# Side-chain changes in a minibinder against a Coemansia glutaredoxin-like protein

The target is a glutaredoxin-like protein from an unclassified Coemansia.

Target sequence: MVAKRGAQRLMLTMFTHNRCQLCVHAKEALEHVRQQIPFDIKEVDIRKPGNEAWFEEYKHDVPVIHVNDEFLLWHRVDVAETVAKLQKIQESGSGQQSSAGPGDTRE

Starting binder sequence: QSLPRRIMERIRREYADEVAADLRGYGFSDAEIAAILADDASDEIYDRFQEPLAEIYDRYAARVLSR

This is the structural model for those sequences.
């Protein structure tokens, strides 16, 4: 028997920079969200070399949060509203991904 | 175009005078207001005044989204 993928994982990306006070507050709120619905998260520092396209897109609007590479919210995280949004995304399998089944077997 | 960028463009187009008045209330100069409305203000302005700017933008974003 080959290990198979679990349920679709929520992957959040938080666009930030080092002088972003709202980003600090958003991270704190996301820890409360995570207590209710699991997700993975990575941070992208829009001011680091190599992120110039993200800097141009979001330079004055951080924090910006994507889920599975699609925009979710910006500026502030309302915990209850965000849990509800993430639950809908996880249940529907919405977004651009085609994977739905957990029983994928690889050879 | 991301949704945040589209929202901000609508705010700058539809609520420029209101945003300018709010920015004056926070003490921004006319030159700073013009740069902010043109999306051309320095990083220092955005870093130092992030919370009042987000408060103003969120106010008009809510109006754009609630109509």
């Amino acid at each position: 028997m080959v290990a198979k993928r679990g349920a679709q994982r929520l992957m959040l990306t938080m666009f930030t920079h080092n002088r972003c006070q709202l980003c600090v507050h958003a991270k704190e709120a996301l820890e409360h969200v995570r207590q209710q619905i699991p997700f993975d998260i990575k941070e992208v520092d829009i001011r680091k070399p190599g992120n110039e396209a993200w800097f141009e897109e979001y330079k004055h609007d951080v924090p910006v949060i994507h889920v599975n590479d699609e925009f979710l919210l910006w500026h502030r995280v309302d915990v209850a509203e965000t849990v509800a949004k993430l639950q809908k995304i996880q249940e529907s399998g919405s977004g651009q991904q085609s994977s739905a089944g957990p029983g994928d077997t690889r050879e | 175009q991301s949704l945040p960028r589209r929202i901000m463009e609508r705010i700058r187009r539809e609520y420029a005078d209101e945003v300018a008045a709010d920015l004056r209330g926070y003490g921004f100069s006319d030159a700073e207001i013009a740069a902010i409305l043109a999306d051309d203000a320095s990083d220092e302005i955005y870093d130092r005044f992030q919370e009042p700017l987000a408060e103003i933008y969120d106010r008009y974003a809510a109006r754009v989204l609630s109509r």

All structures and binding outcomes here are computational predictions, not measurements.

## Contacts around target Trp74, Leu22 and Arg19

The first variant has tyrosine in place of binder Pro4, tyrosine in place of Glu51 and glutamate in place of Ala54. Predicted affinity decreases sharply from the starting baseline. There, Pro4 in helix 1 rests against target Tyr58, Phe71 and Trp74, while Glu51 and Ala54 in helix 4 meet target Leu22 and His75. Larger side chains may crowd these sites, but no reliable pose emerges to show it.

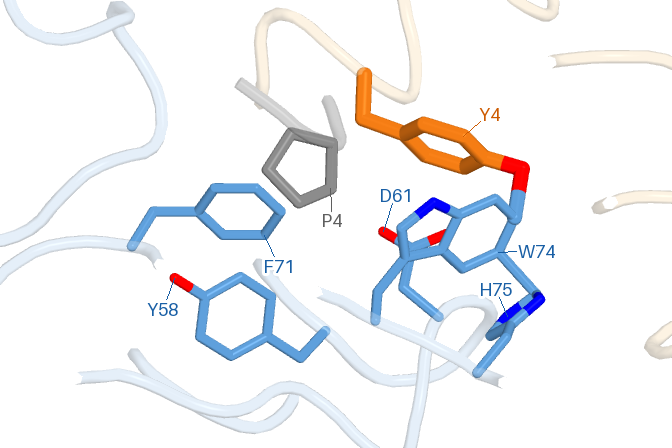
Tyrosine (orange) in place of binder Pro4 (gray), with target Tyr58, Phe71 and Trp74 (blue). In every panel, a dashed line is a polar contact in that particular model; the discussion ignores those that don't recur across predictions.

With arginine in place of binder Leu3, alanine in place of Tyr46 and asparagine in place of Gln50, computed binding goes far down and the pose is uncertain. In the baseline, Leu3 contacts target Phe71, Tyr46 contacts target His60, and Gln50 hydrogen-bonds to the backbone of target Gln21, Leu22 and Val62. Asparagine, one methylene shorter, may not reach that backbone.

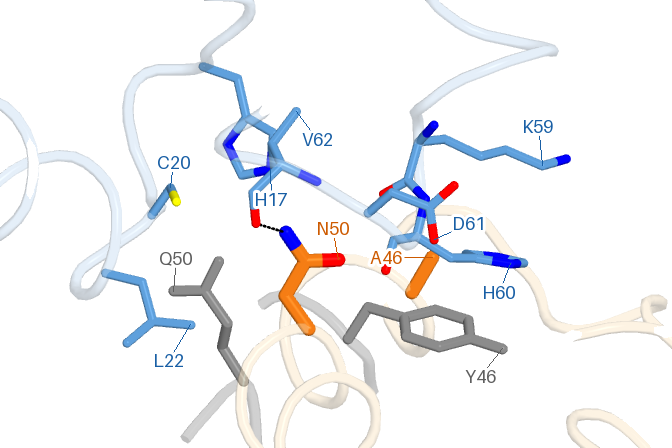
Asparagine in place of binder Gln50 and alanine in place of Tyr46, with target Cys20, Leu22, His60 and Val62.

Arginine in place of binder Met8, serine in place of Ala41 and tyrosine in place of Asp47 make the modelled interaction stronger, and this variant becomes the baseline. Arg8 keeps methionine's contact with target Trp74 and adds a salt bridge to target Asp61. Tyr47, in helix 3, trades salt bridges with target Arg19 and Arg47 for packing against target His17 and Arg19. Loop residue 41 only grazes target His60, before and after.

Nearby, binder Glu44 now pairs with target Arg19, and binder Asp43 pairs with target Lys59 and takes over hydrogen bonding to target His60 from binder Asp39. The new charge pairs plausibly help, though no single change can be credited.

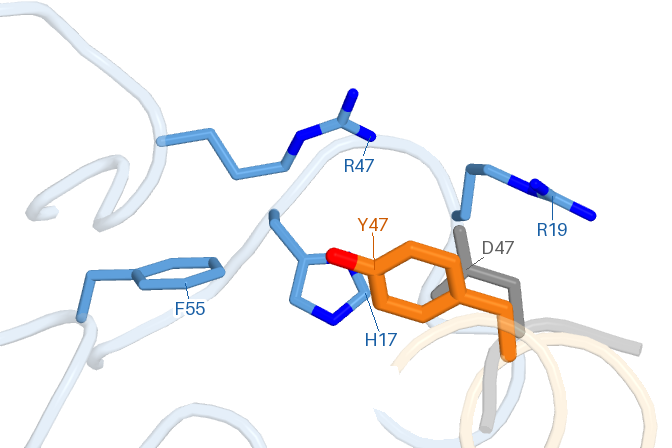
Tyrosine in place of binder Asp47, with target His17, Arg19 and Arg47.

## Helices 1 and 3 opposite target Asp61 and His60

The next variant carries glycine in place of binder Pro4, glutamate in place of Arg8 and leucine in place of Tyr46. Predicted affinity decreases greatly, with no dependable pose. Glutamate would face target Asp61 with a like charge, glycine removes the ring that meets the target's aromatics, and leucine removes the one beside target His60.

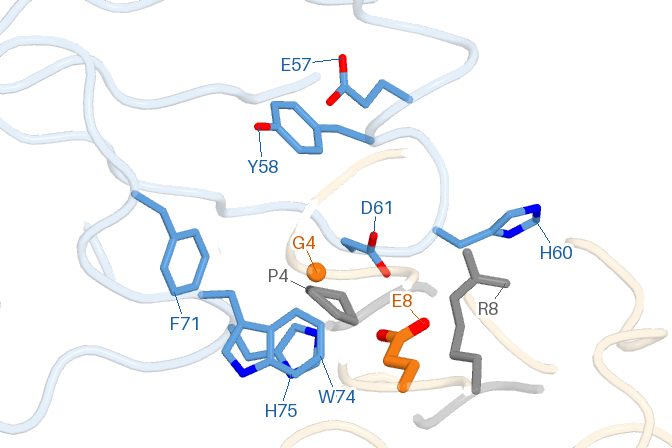
Glycine in place of binder Pro4 and glutamate in place of Arg8, with target Tyr58, Asp61, Phe71 and Trp74.

Given arginine in place of binder Pro4, asparagine in place of Arg8 and methionine in place of Tyr47, the modelled interaction gets much weaker. The pose is unresolved, leaving methionine's fit at target His17 and Arg19 unknown. Neutral asparagine cannot form the salt bridge to target Asp61, and Arg4 probably cannot copy proline's compact fit.

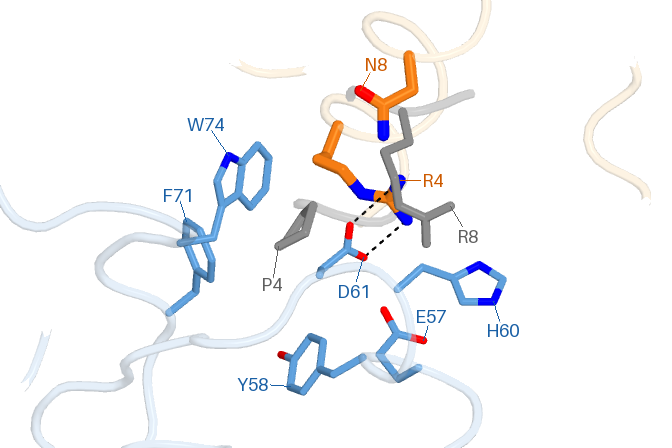
Arginine in place of binder Pro4 and asparagine in place of Arg8, with target Tyr58, Asp61, Phe71 and Trp74.

Computed binding drops steeply with isoleucine in place of binder Arg8, isoleucine in place of Glu44 and lysine in place of Tyr46. The isoleucines remove the charges that pair with target Asp61 and Arg19, and lysine offers target His60 no ring. Without a trustworthy pose, these remain possible causes only.

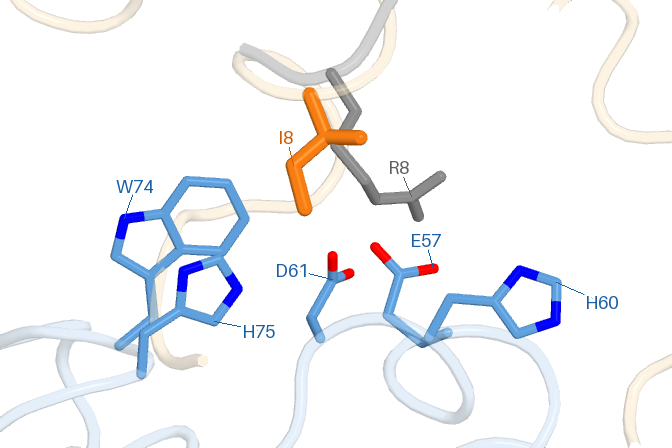
Isoleucine in place of binder Arg8, laid onto the baseline pose, with target Asp61 and Trp74.

Tryptophan in place of binder Pro4, leucine in place of Arg48 and glutamate in place of Ala61 bring a large decrease in predicted affinity. No clear binding geometry results. Arg48 and Ala61 only brush target Arg19 and Trp74 in the baseline, so suspicion falls on the bulky indole at the well-packed position 4, although that change is not isolated.

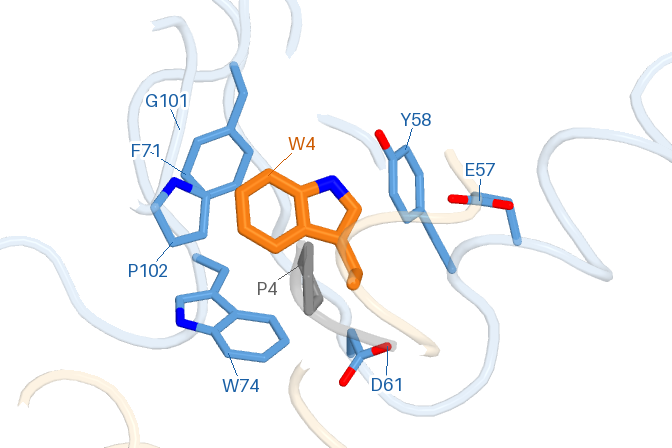
Tryptophan in place of binder Pro4, with target Tyr58, Phe71 and Trp74.

## Target Glu57, Arg76 and the aromatic patch

With asparagine in place of binder Ser2, glutamate in place of Asp39 and asparagine in place of Asp58, the modelled interaction gets far weaker. Ser2, just before helix 1, hydrogen-bonds to target Glu57, whereas Asn2 finds no lasting partner. Nor does Glu39, at an already marginal position. Asn58 keeps the hydrogen bond to target His75 but loses the salt bridge to target Arg76, suggesting that charge matters here. Binder Asp43 also loses its salt bridge to target Lys59.

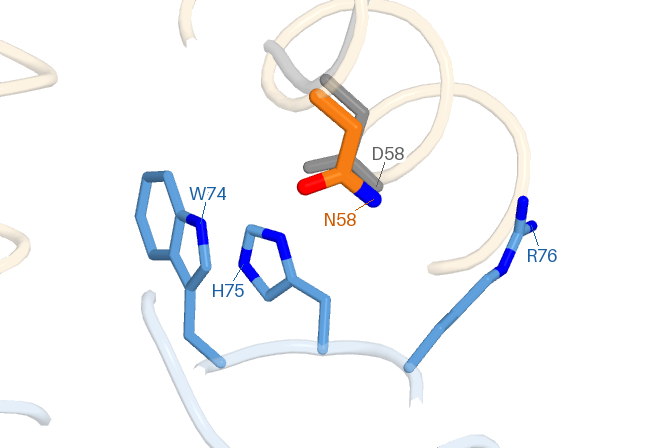
Asparagine in place of binder Asp58, with target His75 and Arg76.

Methionine in place of binder Ile7, lysine in place of Arg8 and valine in place of Tyr47 send computed binding far up, and the variant becomes the baseline. Ile7 contacts only target Trp74, while the longer, flexible methionine also reaches target Phe71. Lys8 preserves both the Trp74 contact and the salt bridge to target Asp61. Val47 stays against target Arg19 but leaves target His17, and binder Pro4 loses contact with target Asp61. Fuller coverage of the aromatic patch may explain the gain, but the changes are not tested separately.

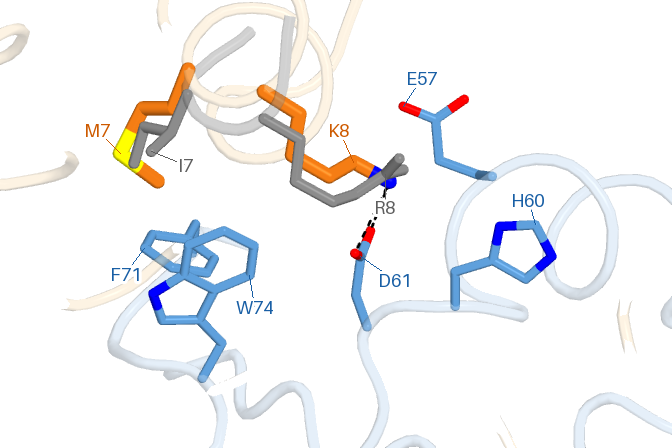
Lysine in place of binder Arg8 and methionine in place of Ile7, with target Asp61, Phe71 and Trp74.

Predicted affinity decreases steeply with lysine in place of binder Ser2, glycine in place of Leu3 and tyrosine in place of Asp58. The hydrogen bonds from position 2 to target Glu57 disappear, and Lys2 and Gly3 only skim target Phe71. Tyr58 of the binder lies loosely near target Arg76 and Asp78, without aspartate's hydrogen bond or salt bridge. Both ends of the binder appear to lose their hold.

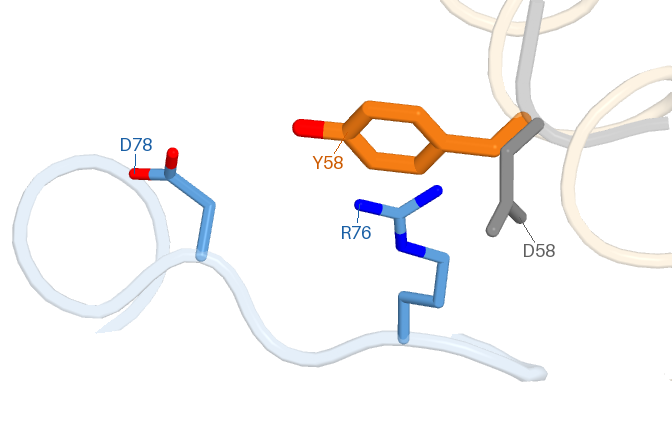
Tyrosine in place of binder Asp58, with the baseline binder laid onto the variant's pose and target Arg76 and Asp78 shown.

Lysine in place of binder Met7, aspartate in place of Glu44 and glycine in place of Ala54 leave the modelled interaction much weaker and the pose undetermined. Lysine brings charge to the nonpolar contact with target Phe71 and Trp74, and aspartate may fall short of target Arg19. Glycine removes the methyl group that meets target His75 and tends to destabilize helices.

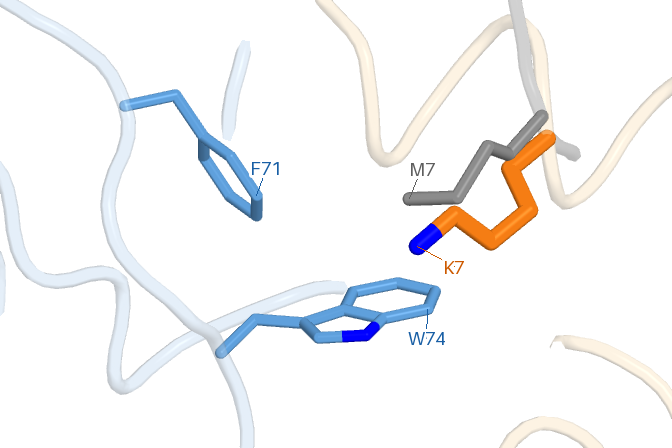
Lysine in place of binder Met7, with target Phe71 and Trp74.

When the binder has leucine in place of Pro4, tryptophan in place of Tyr46 and proline in place of Ala61, computed binding goes down sharply. Leu4 keeps proline's partners and adds target Asp61, and Trp46 still meets target His60, so those contacts do not explain the loss. However, binder Ser2 loses its packing against target Glu57 and Tyr58 and its backbone hydrogen bond. Pro61 makes no steady contact and may distort helix 4.

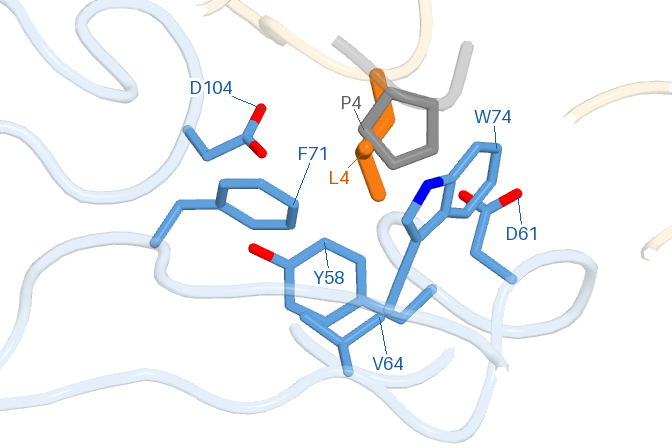
Leucine in place of binder Pro4, with target Tyr58, Asp61, Phe71 and Trp74.

## Polar contacts of helices 3 and 4

A variant with valine in place of binder Met7, glutamate in place of Asp43 and methionine in place of Asp58 shows a large decrease in predicted affinity. Val7 retains target Trp74 but not Phe71. Glu43 keeps the hydrogen bond to target His60 and switches its salt bridge from target Lys59 to Arg47. Met58 lies against target Trp74 and His75 but gives up aspartate's polar bonds. New hydrogen bonds from binder Lys8 to target His60 and His75 evidently do not compensate.

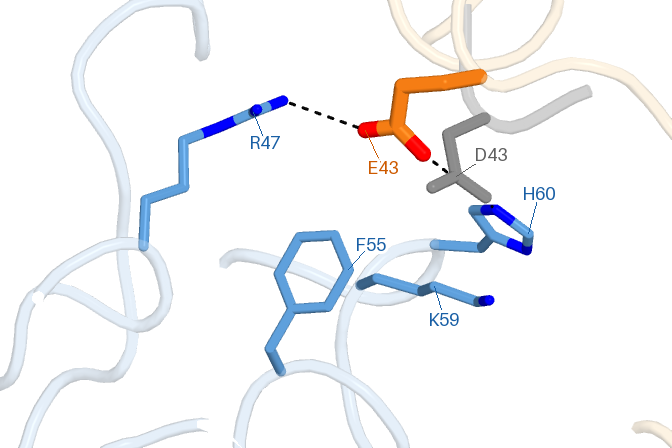
Glutamate in place of binder Asp43, with target Arg47, Lys59 and His60.

The modelled interaction gets far weaker with proline in place of binder Leu3, methionine in place of Lys8 and glutamate in place of Gln50. Pro3 still meets target Phe71, but Met8 keeps only target Trp74, losing Asp61. Glu50 retains hydrogen bonds to the backbone of target Gln21 and Leu22 but not Val62, probably because a carboxylate lacks glutamine's donor group. Binder Asp43 and Glu44 also lose their salt bridges.

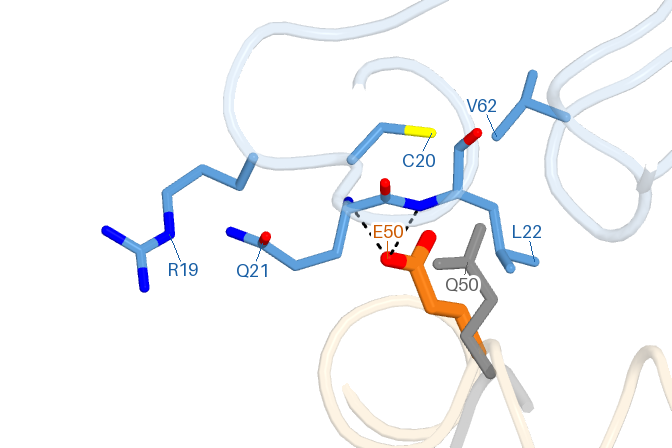
Glutamate in place of binder Gln50, with target Gln21, Leu22 and Val62.

Combining lysine in place of binder Ser2, aspartate in place of Glu51 and asparagine in place of Asp58 takes computed binding far down. No reliable pose is found. In earlier variants, Lys2 lacks the bonds to target Glu57 and Asn58 lacks the salt bridge to target Arg76, and the same may apply here. Asp51 also has less side chain to lay against target Leu22.

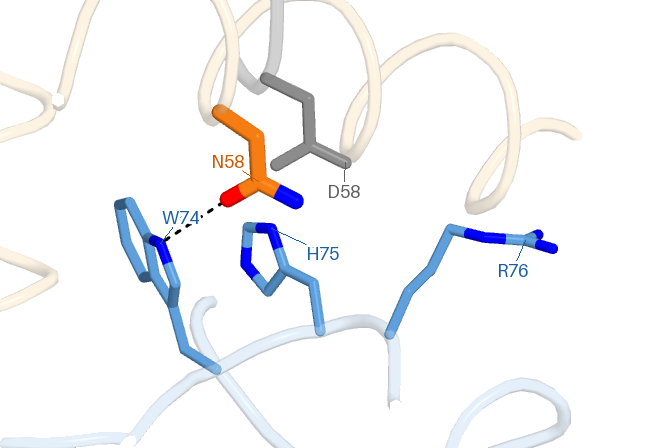
Asparagine in place of binder Asp58, with target Trp74, His75 and Arg76.

With arginine in place of binder Glu44, asparagine in place of Glu55 and glutamine in place of Asp58, predicted affinity decreases greatly. Arg44 loses the pairing with target Arg19, as expected for like charges. Asn55 turns a glancing contact with target Arg76 into a hydrogen bond, but Gln58 loses both the salt bridge to that residue and the bond to target His75. Binder Asp43 and Val47 also disengage from target Lys59 and Arg19, respectively.

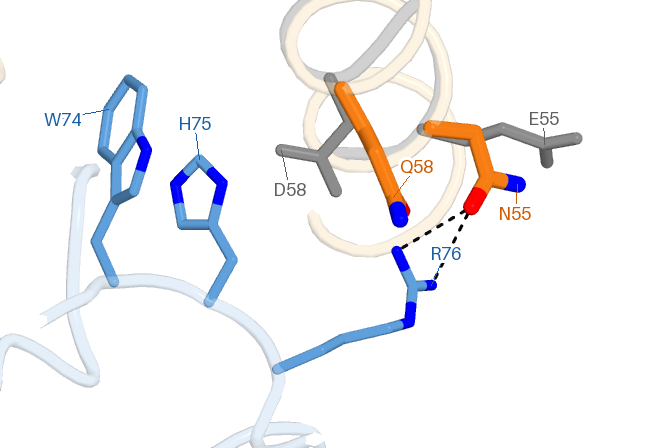
Glutamine in place of binder Asp58 and asparagine in place of Glu55, with target His75 and Arg76.

## The interface as a whole

The best design carries methionine in place of Ile7, lysine in place of Met8, serine in place of Ala41 and valine in place of Asp47. Its predicted affinity is far higher than the starting binder's, and its interface is modelled with confidence.

Final binder sequence: QSLPRRMKERIRREYADEVAADLRGYGFSDAEIAAILADDSSDEIYVRFQEPLAEIYDRYAARVLSR

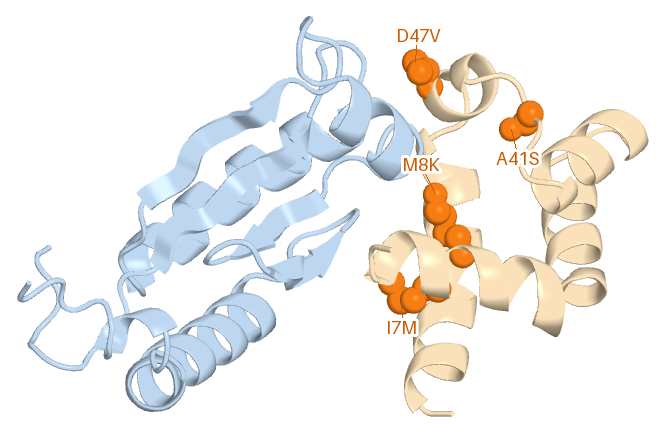
The final complex, with the target pale blue, the binder pale orange and side chains that differ from the start as orange spheres.

Because every variant combines changes, preferences at individual positions are inferences. Against the target's aromatic patch of Tyr58, Phe71 and Trp74, the predictions favor nonpolar binder residues: Leu3, a compact Pro4 and a flexible Met7. Binder position 8 appears best served by a long, positive side chain that lies along target Trp74 and pairs with target Asp61.

Around this patch, the predictions favor binder Ser2 and Arg5 at target Glu57, Tyr46 at target His60, a small Ala54 at target His75, and the Gln50 amide at the backbone of target Gln21, Leu22 and Val62. They also favor acidic binder residues opposite the target's basic ones: Asp43 at Lys59, Glu44 at Arg19 and Asp58 at Arg76. With Glu44 supplying that charge, binder position 47 can be a small, nonpolar valine.

The predictions argue against replacing binder Pro4, removing or reversing the paired charges, or substituting near relatives for Ser2, Gln50 and Asp58, where reach, charge and hydrogen bonding all seem to matter.